# Tuning an antibody Fv against a TGS domain-containing protein

The starting design is an antibody Fv that sits against loops and short helices of a TGS domain-containing protein from Desulfuromonadia.

Target: MQVRVKLVGVFKIDRFRQEMCDYPEGITVMEVARQLGLSEKILGIALINGVHSGFDSILQDGDDLTLMPILEGG

Starting design: VH: EVQLVESGGGLVQPGGSLRLSCSASGFIFKYFYMHWVRQVPGKGLVWISFTSGSGDETAYADSVRGRFIISRDNAKNTLYLEMNNLRGEDTAVYYCARFNNYDYDWGQGTLVTVSS VL: DIQLTQSPDSLAVSLGERATINCKSSQSVYSEEVKLNLLNWYQQRPGQPPRLLIHWGSNRASGVPDRFSGSGFGTDFTLTITSLQAEDVAIYYCQQFLSYPRTFGQGTKLEIK

Folding the sequences together gives this model.
């Protein structure tokens, strides 16, 4: 299935801003974040189709997923 | 576990060519920029080049532009550096690297020696 | 291009004492887009690739002892090592990732006096 993934802030550095990604059916937001190598320490907010969603949410074909860090400086 | 393994280093005469390879595992290779960074023995680290995840976007440090060619094969999870018209100042340990969040994952490096 | 100049080029410090290394950037490495200083500190022991100590100017990386700390903003950054230990003998580099070409400081060699 295809998901449009958008990365915000430090997550897009040396990755991408937005890509169409292929995932197996039943994949969760956390599993997508893990495949992209995003640090769980700074993983902040997920939006599915513009709606705030939990990291255990299951993605559907054609979903728009936005991943944003929550960062606090030193 | 992320692993990057460089190979293809060796001794070459000035004006010669070498091709370096970097085998990657432990992550989805096509989603990441890949980099080459070199270090002249006893000297500092110098960034050389990157290629984007698709390979469509590349950039080079001025010192190697026109002589070095970065490329990748996403089906083989392999990064390449073709080095042409080598000079003595290209003698260095060459590292394959992936930037992830705020750090590089580094290979162990491969030594290139350019000497007559 | 952003140039990073470290000082000193080398220093010798007695075991248990404090080492201070400075990094000055030719232009700010603070990103308004992400609200962070895009500057890292690395340790490199002989025969090894670099190891991250500090990211974003002041954030200690996982597994790095509390005796390592970073401070600074924009163009001026400091790495401090307290209670110096024998395993801290290495070359230390600052590195910016605000722009390409990515650049490193020239390195500071730390030795035990």
């Amino acid at each position: 299935m295809q998901v449009r993934v958008k990365l915000v802030g430090v997550f897009k550095i040396d990755r991408f801003r937005q890509e169409m990604c292929d995932y197996p059916e039943g994949i969760t937001v956390m599993e997508v974040a893990r495949q992209l190598g995003l640090s769980e320490k700074i993983l902040g907010i997920a939006l599915i189709n513009g709606v705030h969603s939990g990291f255990d949410s299951i993605l559907q074909d054609g979903d728009d997923l936005t991943l944003m860090p929550i960062l606090e400086g030193g | 576990e992320v692993q990057l393994v460089e190979s293809g280093g060796g001794l070459v005469q000035p004006g010669g060519s070498l091709r370096l390879s970097c085998s990657a595992s432990g992550f989805i290779f096509k989603y990441f920029y890949m980099h080459w960074v070199r270090q002249v023995p006893g000297k500092g680290l110098v960034w050389i080049s990157f290629t984007s995840g698709s390979g469509d976007e590349t950039a080079y440090a001025d010192s190697v532009r026109g002589r070095f060619i970065i490329s990748r094969d996403n089906a083989k999870n392999t990064l390449y550096l073709e080095m042409n018209n080598l000079r003595g100042e290209d003698t260095a340990v060459y590292y394959c690297a992936r930037f992830n969040n705020y750090d590089y994952d580094w290979g162990q490096g491969t030594l290139v020696t350019v000497s007559s | 291009d952003i140039q990073l100049t470290q000082s000193p080029d080398s220093l010798a410090v007695s075991l248990g004492e404090r080492a201070t290394i400075n990094c000055k950037s030719s232009q700010s490495v603070y990103s308004e887009e992400v609200k962070l200083n895009l500057l890292n500190w690395y340790q490199q022991r002989p025969g090894q690739p670099p190891r991250l100590l500090i990211h974003w100017g002041s954030n200690r990386a996982s597994g790095v002892p509390d005796r390592f700390s970073g401070s600074g903003f924009g163009t001026d950054f400091t790495l401090t090592i307290t209670s110096l230990q024998a395993e801290d003998v290495a070359i230390y580099y600052c590195q910016q990732f605000l722009s390409y070409p990515r650049t490193f400081g020239q390195g500071t060699k730390l030795e035990i006096k």

All structures and binding outcomes here are computed rather than measured. H: and L: mark the binder's heavy and light chains, and unprefixed residues belong to the target. Numbering is sequential along each chain, not an antibody scheme.

Target D14 takes a salt bridge from L:R102 and hydrogen bonds from H:H35, L:Y100 and the H:Y33 backbone. CDR-H3 reaches R15 and G37, the CDR-H1 aromatics cover F16 and L36, and the light chain meets V10, I42 and L71.

## The charged loop from K12 to R15

The first candidate is H:N101D/L:E33D. H:N101 hydrogen-bonds to R15 and the G37 backbone, while L:E33 forms a salt bridge with K12. Predicted binding after the pair is stronger, making this the current lead.

H:D101 forms a salt bridge with R15, touches F11 and hydrogen-bonds to the S39 backbone, while L:D33 keeps the K12 bridge. The new charge pair is a plausible cause, but neither replacement is tested alone.

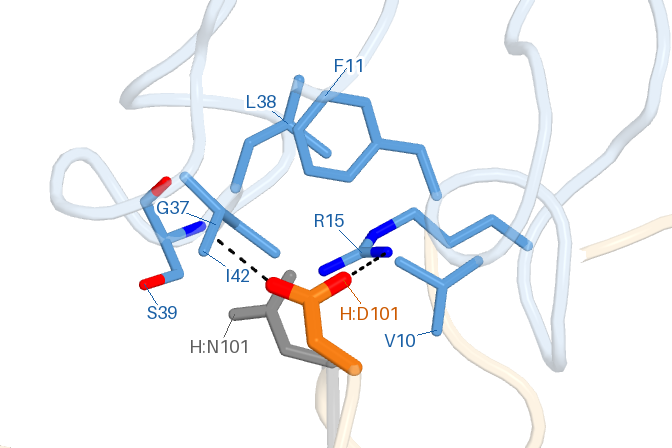
H:N101D near F11, R15, G37 and S39, with the old side chain gray, the new one orange and target residues blue. Each close-up shows one of several predicted models, with close polar atoms joined by dashes; some don't hold up in repeat predictions, and the text doesn't count them.

## CDR-H1

H:Y31E replaces a ring resting on C21 and L36. This binder is predicted to bind more weakly than the current lead. The glutamate only grazes Q35 and L36, and although contacts appear elsewhere, H:N100 loses its hydrogen bonds. A carboxylate is probably poor cover for this nonpolar patch.

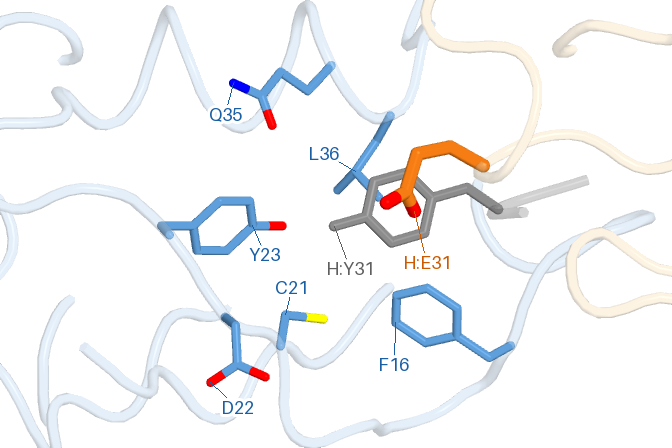
H:Y31E beside target F16, C21, Q35 and L36.

H:H35R changes a histidine that hydrogen-bonds to D14. The modelled complex is likely looser than with the current lead. Arginine does form a salt bridge with D14, so the contacts don't explain the loss. Its length may be awkward where L:R102 already serves the same carboxylate.

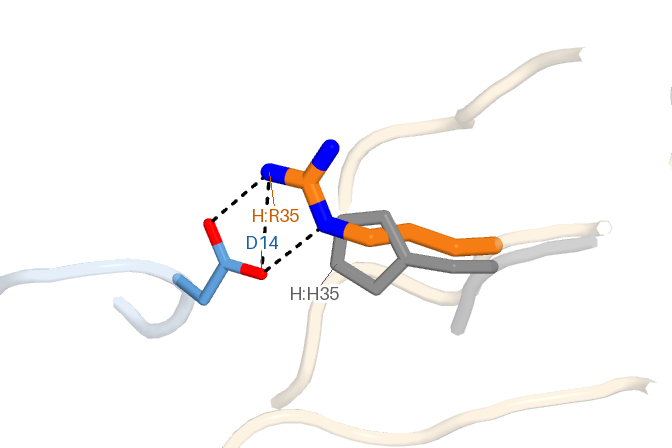
H:H35R beside target D14.

H:I28H swaps a side chain leaning on Q35. With it, the binder is expected to hold the target about as before, and the lead stays. Histidine also leans on Q35, suggesting that this contact is not very selective.

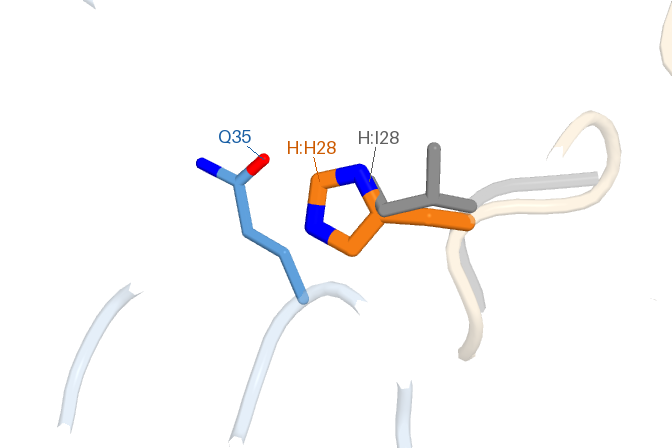
H:I28H beside target Q35.

H:Y33E alters a residue that lies against D14 and shares a backbone-to-backbone hydrogen bond with it. The computed effect is inconsequential, so tyrosine stays. Glutamate keeps both contacts, though it puts like charges together, and H:N100 and L:Y100 lose hydrogen bonds. The surviving main-chain bond may explain the tolerance.

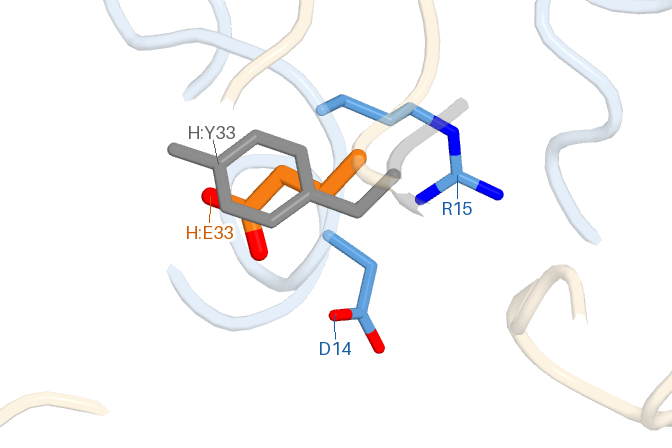
H:Y33E beside target D14 and R15.

## Around I13, D14 and R15

H:F99A removes a ring that covers I13 and D14. Predicted binding after this replacement is weaker. Alanine reaches only D14, while H:F32 and H:N100 lose contact with R15. The ring probably fills space and supports its neighbours.

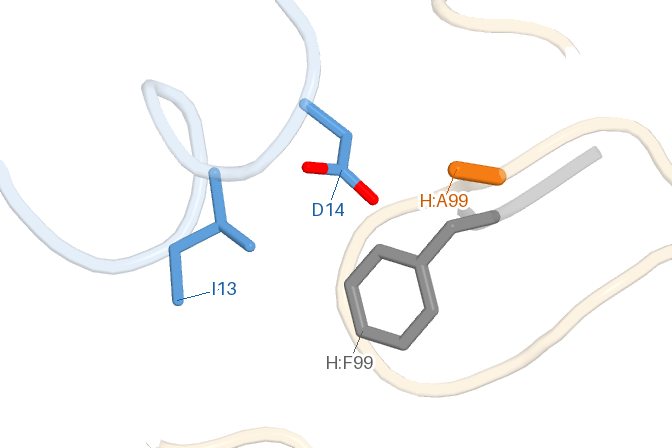
H:F99A beside target I13 and D14.

H:F99Y adds a hydroxyl to that same ring over I13 and D14. This candidate is predicted to bind more strongly than the current lead and takes its place. Tyrosine keeps both contacts, and H:D101 now touches V10. No new hydrogen bond to the target appears, so the benefit may lie in a subtly better fit.

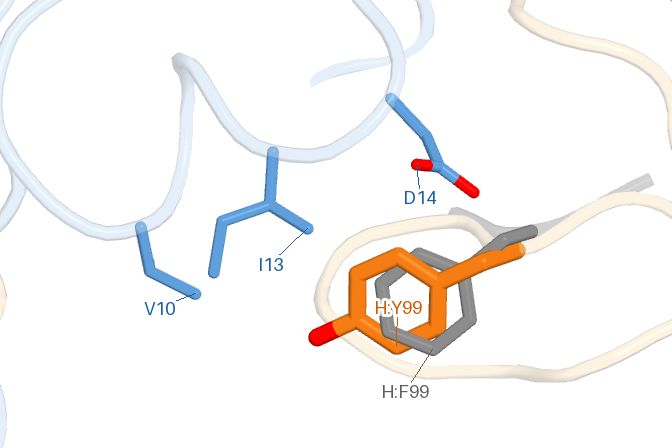
H:F99Y with target V10, I13 and D14.

H:H35D/L:R102M changes two partners of D14, the hydrogen-bonding histidine and the salt-bridging arginine. The complex is predicted to be far looser than with the current lead. The model cannot place the binder reliably, so there are no new contacts to read. Removing a positive charge and adding a negative one near D14 is a likely problem, though the two effects can't be separated.

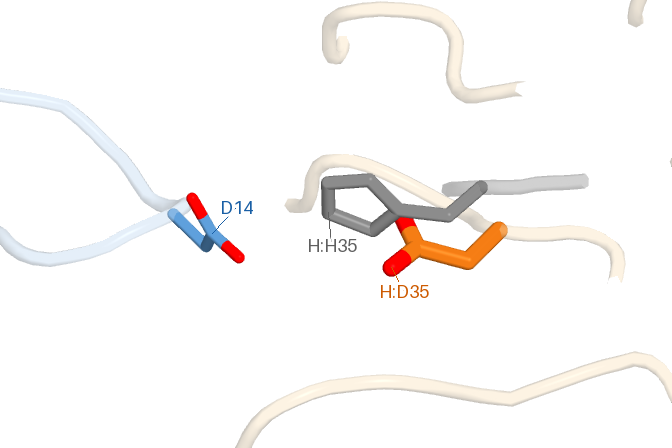
H:H35D beside target D14.

## The flanks at V10 and L36

In H:Y31I/H:D101E, the outgoing tyrosine touches F16, C21 and L36. The aspartate touches V10 and F11, pairs with R15 and hydrogen-bonds to the S39 backbone. With both replaced, the binder is expected to hold the target more loosely.

H:E101 preserves the aspartate's contacts, whereas H:I31 reaches only L36. That points toward lost aromatic coverage, although the longer acid could carry its own cost.

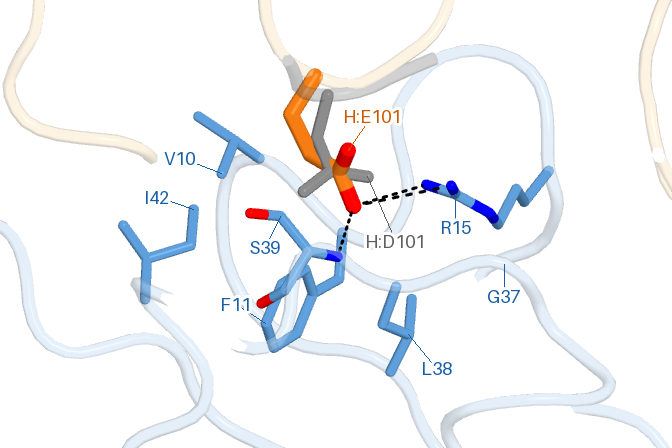
H:D101E among target V10, F11, R15 and S39.

L:L36F enlarges a light-chain leucine nestled against V10 and L71. The computed verdict is detrimental. Phenylalanine keeps V10 but loses L71, and H:D101 also slips off V10. Both side chains are hydrophobic, so shape seems to be what matters.

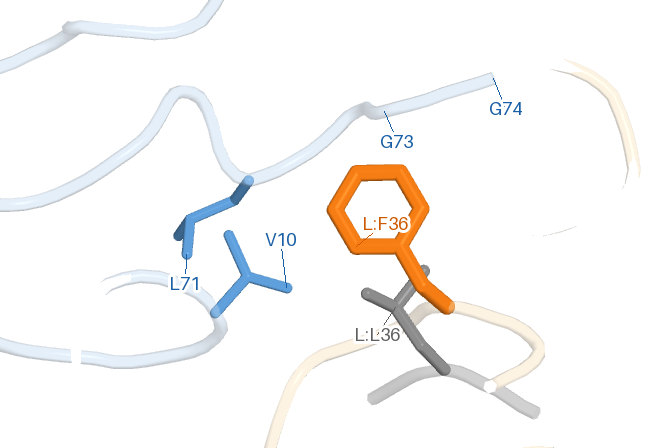
L:L36F near target V10 and L71.

H:Y31I/L:R102E replaces the tyrosine over F16, C21 and L36 together with the arginine paired with D14. Predicted binding afterward is far weaker. H:I31 again reaches only L36, and L:E102 puts a negative charge close to D14. The drop exceeds that of the other H:Y31I candidate, which implicates the charge reversal without isolating it.

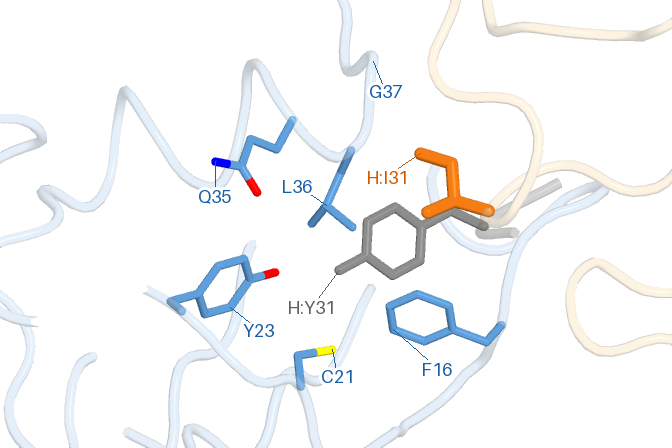
H:Y31I beside target F16, C21 and L36.

H:F32E replaces a ring lying against R15 and L36. This binder is predicted to bind more weakly than the current lead. Glutamate makes no salt bridge with R15 and merely brushes G37. Nearby contacts rearrange, with H:Y31 trading L36 for R34 and H:I28 leaving Q35, so the phenylalanine probably helps seat CDR-H1.

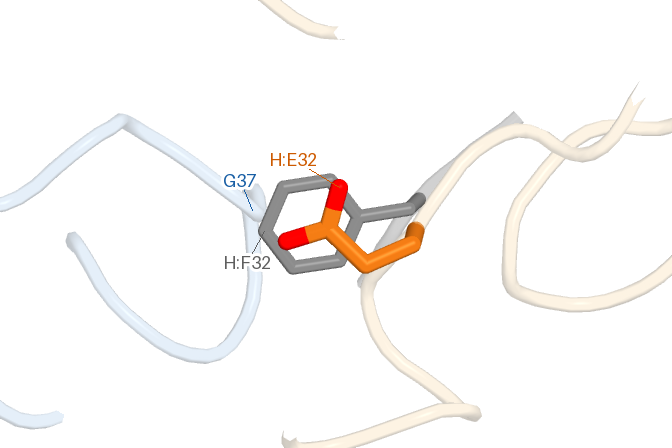
H:F32E near target G37, with the old binder laid onto the new pose.

## CDR-H3 and neighbouring H:Y33

H:Y102I changes a tyrosine resting on S39. The modelled complex is likely tighter, and this candidate becomes the current lead. Isoleucine keeps S39 and adds I42, though H:D101 loses V10. A compact, branched hydrophobe may fit this target loop better than the long ring.

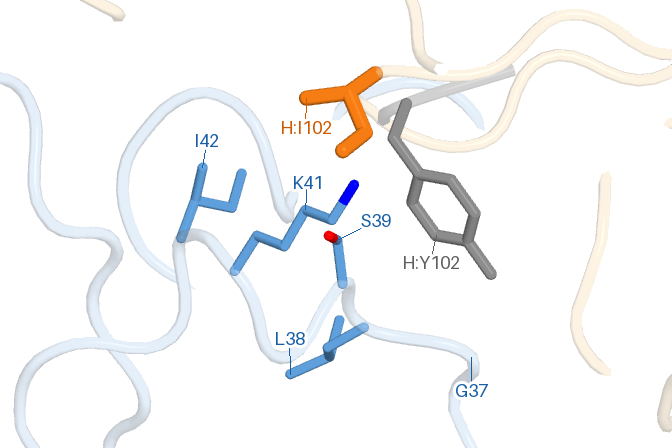
H:Y102I along target G37, L38, S39 and I42.

H:Y33W enlarges the residue that lies against D14 and bonds to its backbone. With tryptophan in place, the binder is expected to hold the target more loosely. It still touches D14, but the main-chain bond gives way to a hydrogen bond with the R15 backbone. H:D101 loses contact with I42, while H:F32 and L:Y100 gain contacts. The bulkier ring may disturb the backbone pairing.

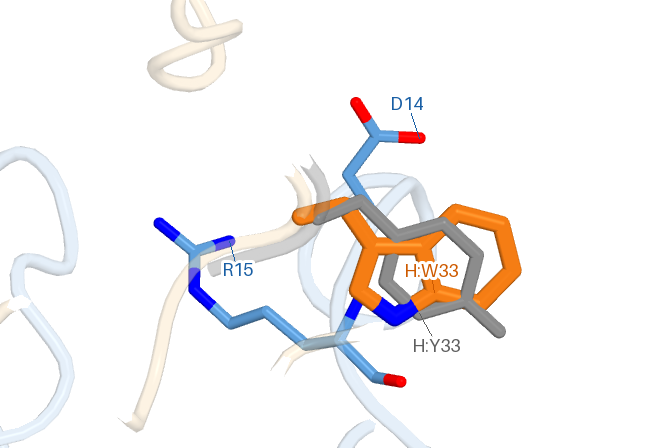
H:Y33W beside target D14 and R15.

H:Y104H alters a residue with no lasting target contact. The computed verdict is strongly beneficial, and it becomes the current lead. Histidine makes no lasting contact either. Elsewhere, H:K30 gains a salt bridge with D22, and H:Y31 touches C21 and hydrogen-bonds to the D22 backbone. Meanwhile H:I28 leaves Q35, H:Y99 leaves I13 and H:N100 loses its bond to R15. The effect looks indirect, perhaps a change in CDR-H3 shape that reseats the binder.

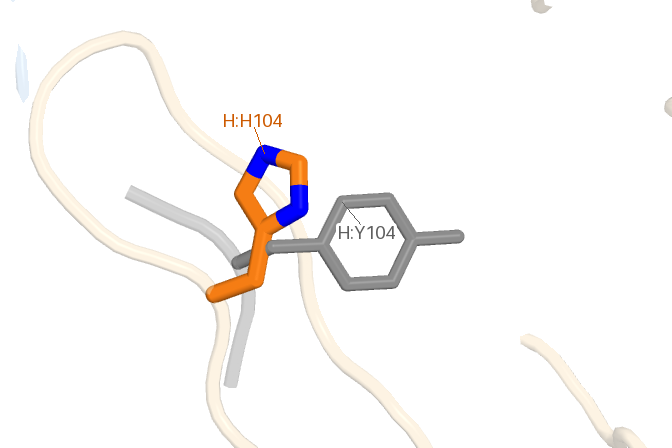
H:Y104H with the old binder laid onto the new pose and no target residue close enough to draw.

H:Y33Q/H:I102Y replaces the tyrosine now against D14 and R15, and the isoleucine now against G37 and L38. Predicted binding after the pair is far weaker. H:Q33 keeps the D14 contacts, including the backbone bond, but loses R15. H:Y102 touches S39 instead, and L:L36 loses L71. Undoing the earlier isoleucine gain probably contributes, but glutamine's share is unknown.

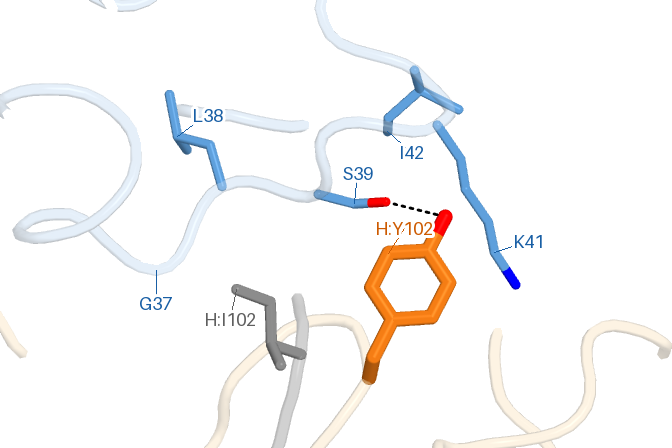
H:I102Y along target G37, L38, S39 and I42.

## The whole interface

The best design overall carries H:F99Y/H:N101D/H:Y102I/H:Y104H/L:E33D. It is predicted to bind far more strongly than the start, with a confidently modelled interface.

Final design: VH: EVQLVESGGGLVQPGGSLRLSCSASGFIFKYFYMHWVRQVPGKGLVWISFTSGSGDETAYADSVRGRFIISRDNAKNTLYLEMNNLRGEDTAVYYCARYNDIDHDWGQGTLVTVSS VL: DIQLTQSPDSLAVSLGERATINCKSSQSVYSEDVKLNLLNWYQQRPGQPPRLLIHWGSNRASGVPDRFSGSGFGTDFTLTITSLQAEDVAIYYCQQFLSYPRTFGQGTKLEIK

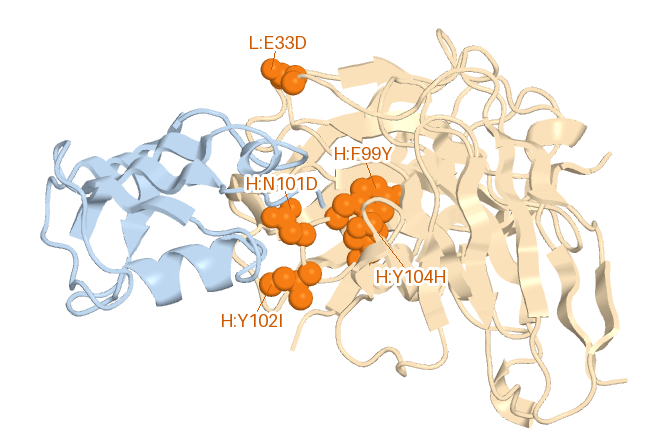
The final complex, with the target pale blue, the binder pale orange and side chains that differ from the start as orange spheres.

The predictions favor complementary partners for the target's charges: L:R102 and H:H35 at D14, H:D101 at R15 and, in the final pose, H:K30 at D22. Around these, they favor aromatics at H:Y31 and H:F32 over target L36, tyrosine at H:99, and an intact backbone bond from H:33 to D14. Branched aliphatic side chains do better than rings at H:102 and L:36. Histidine is favored at H:104, apparently for indirect reasons, while H:28 accepts either isoleucine or histidine.

They argue against acids at H:31 or H:32, alanine at H:99, and extra bulk at H:33 or H:35, even when it brings a new polar contact. Both candidates that give up L:R102 fare far worse, each alongside another replacement, so the predictions favor keeping that positive charge beside D14.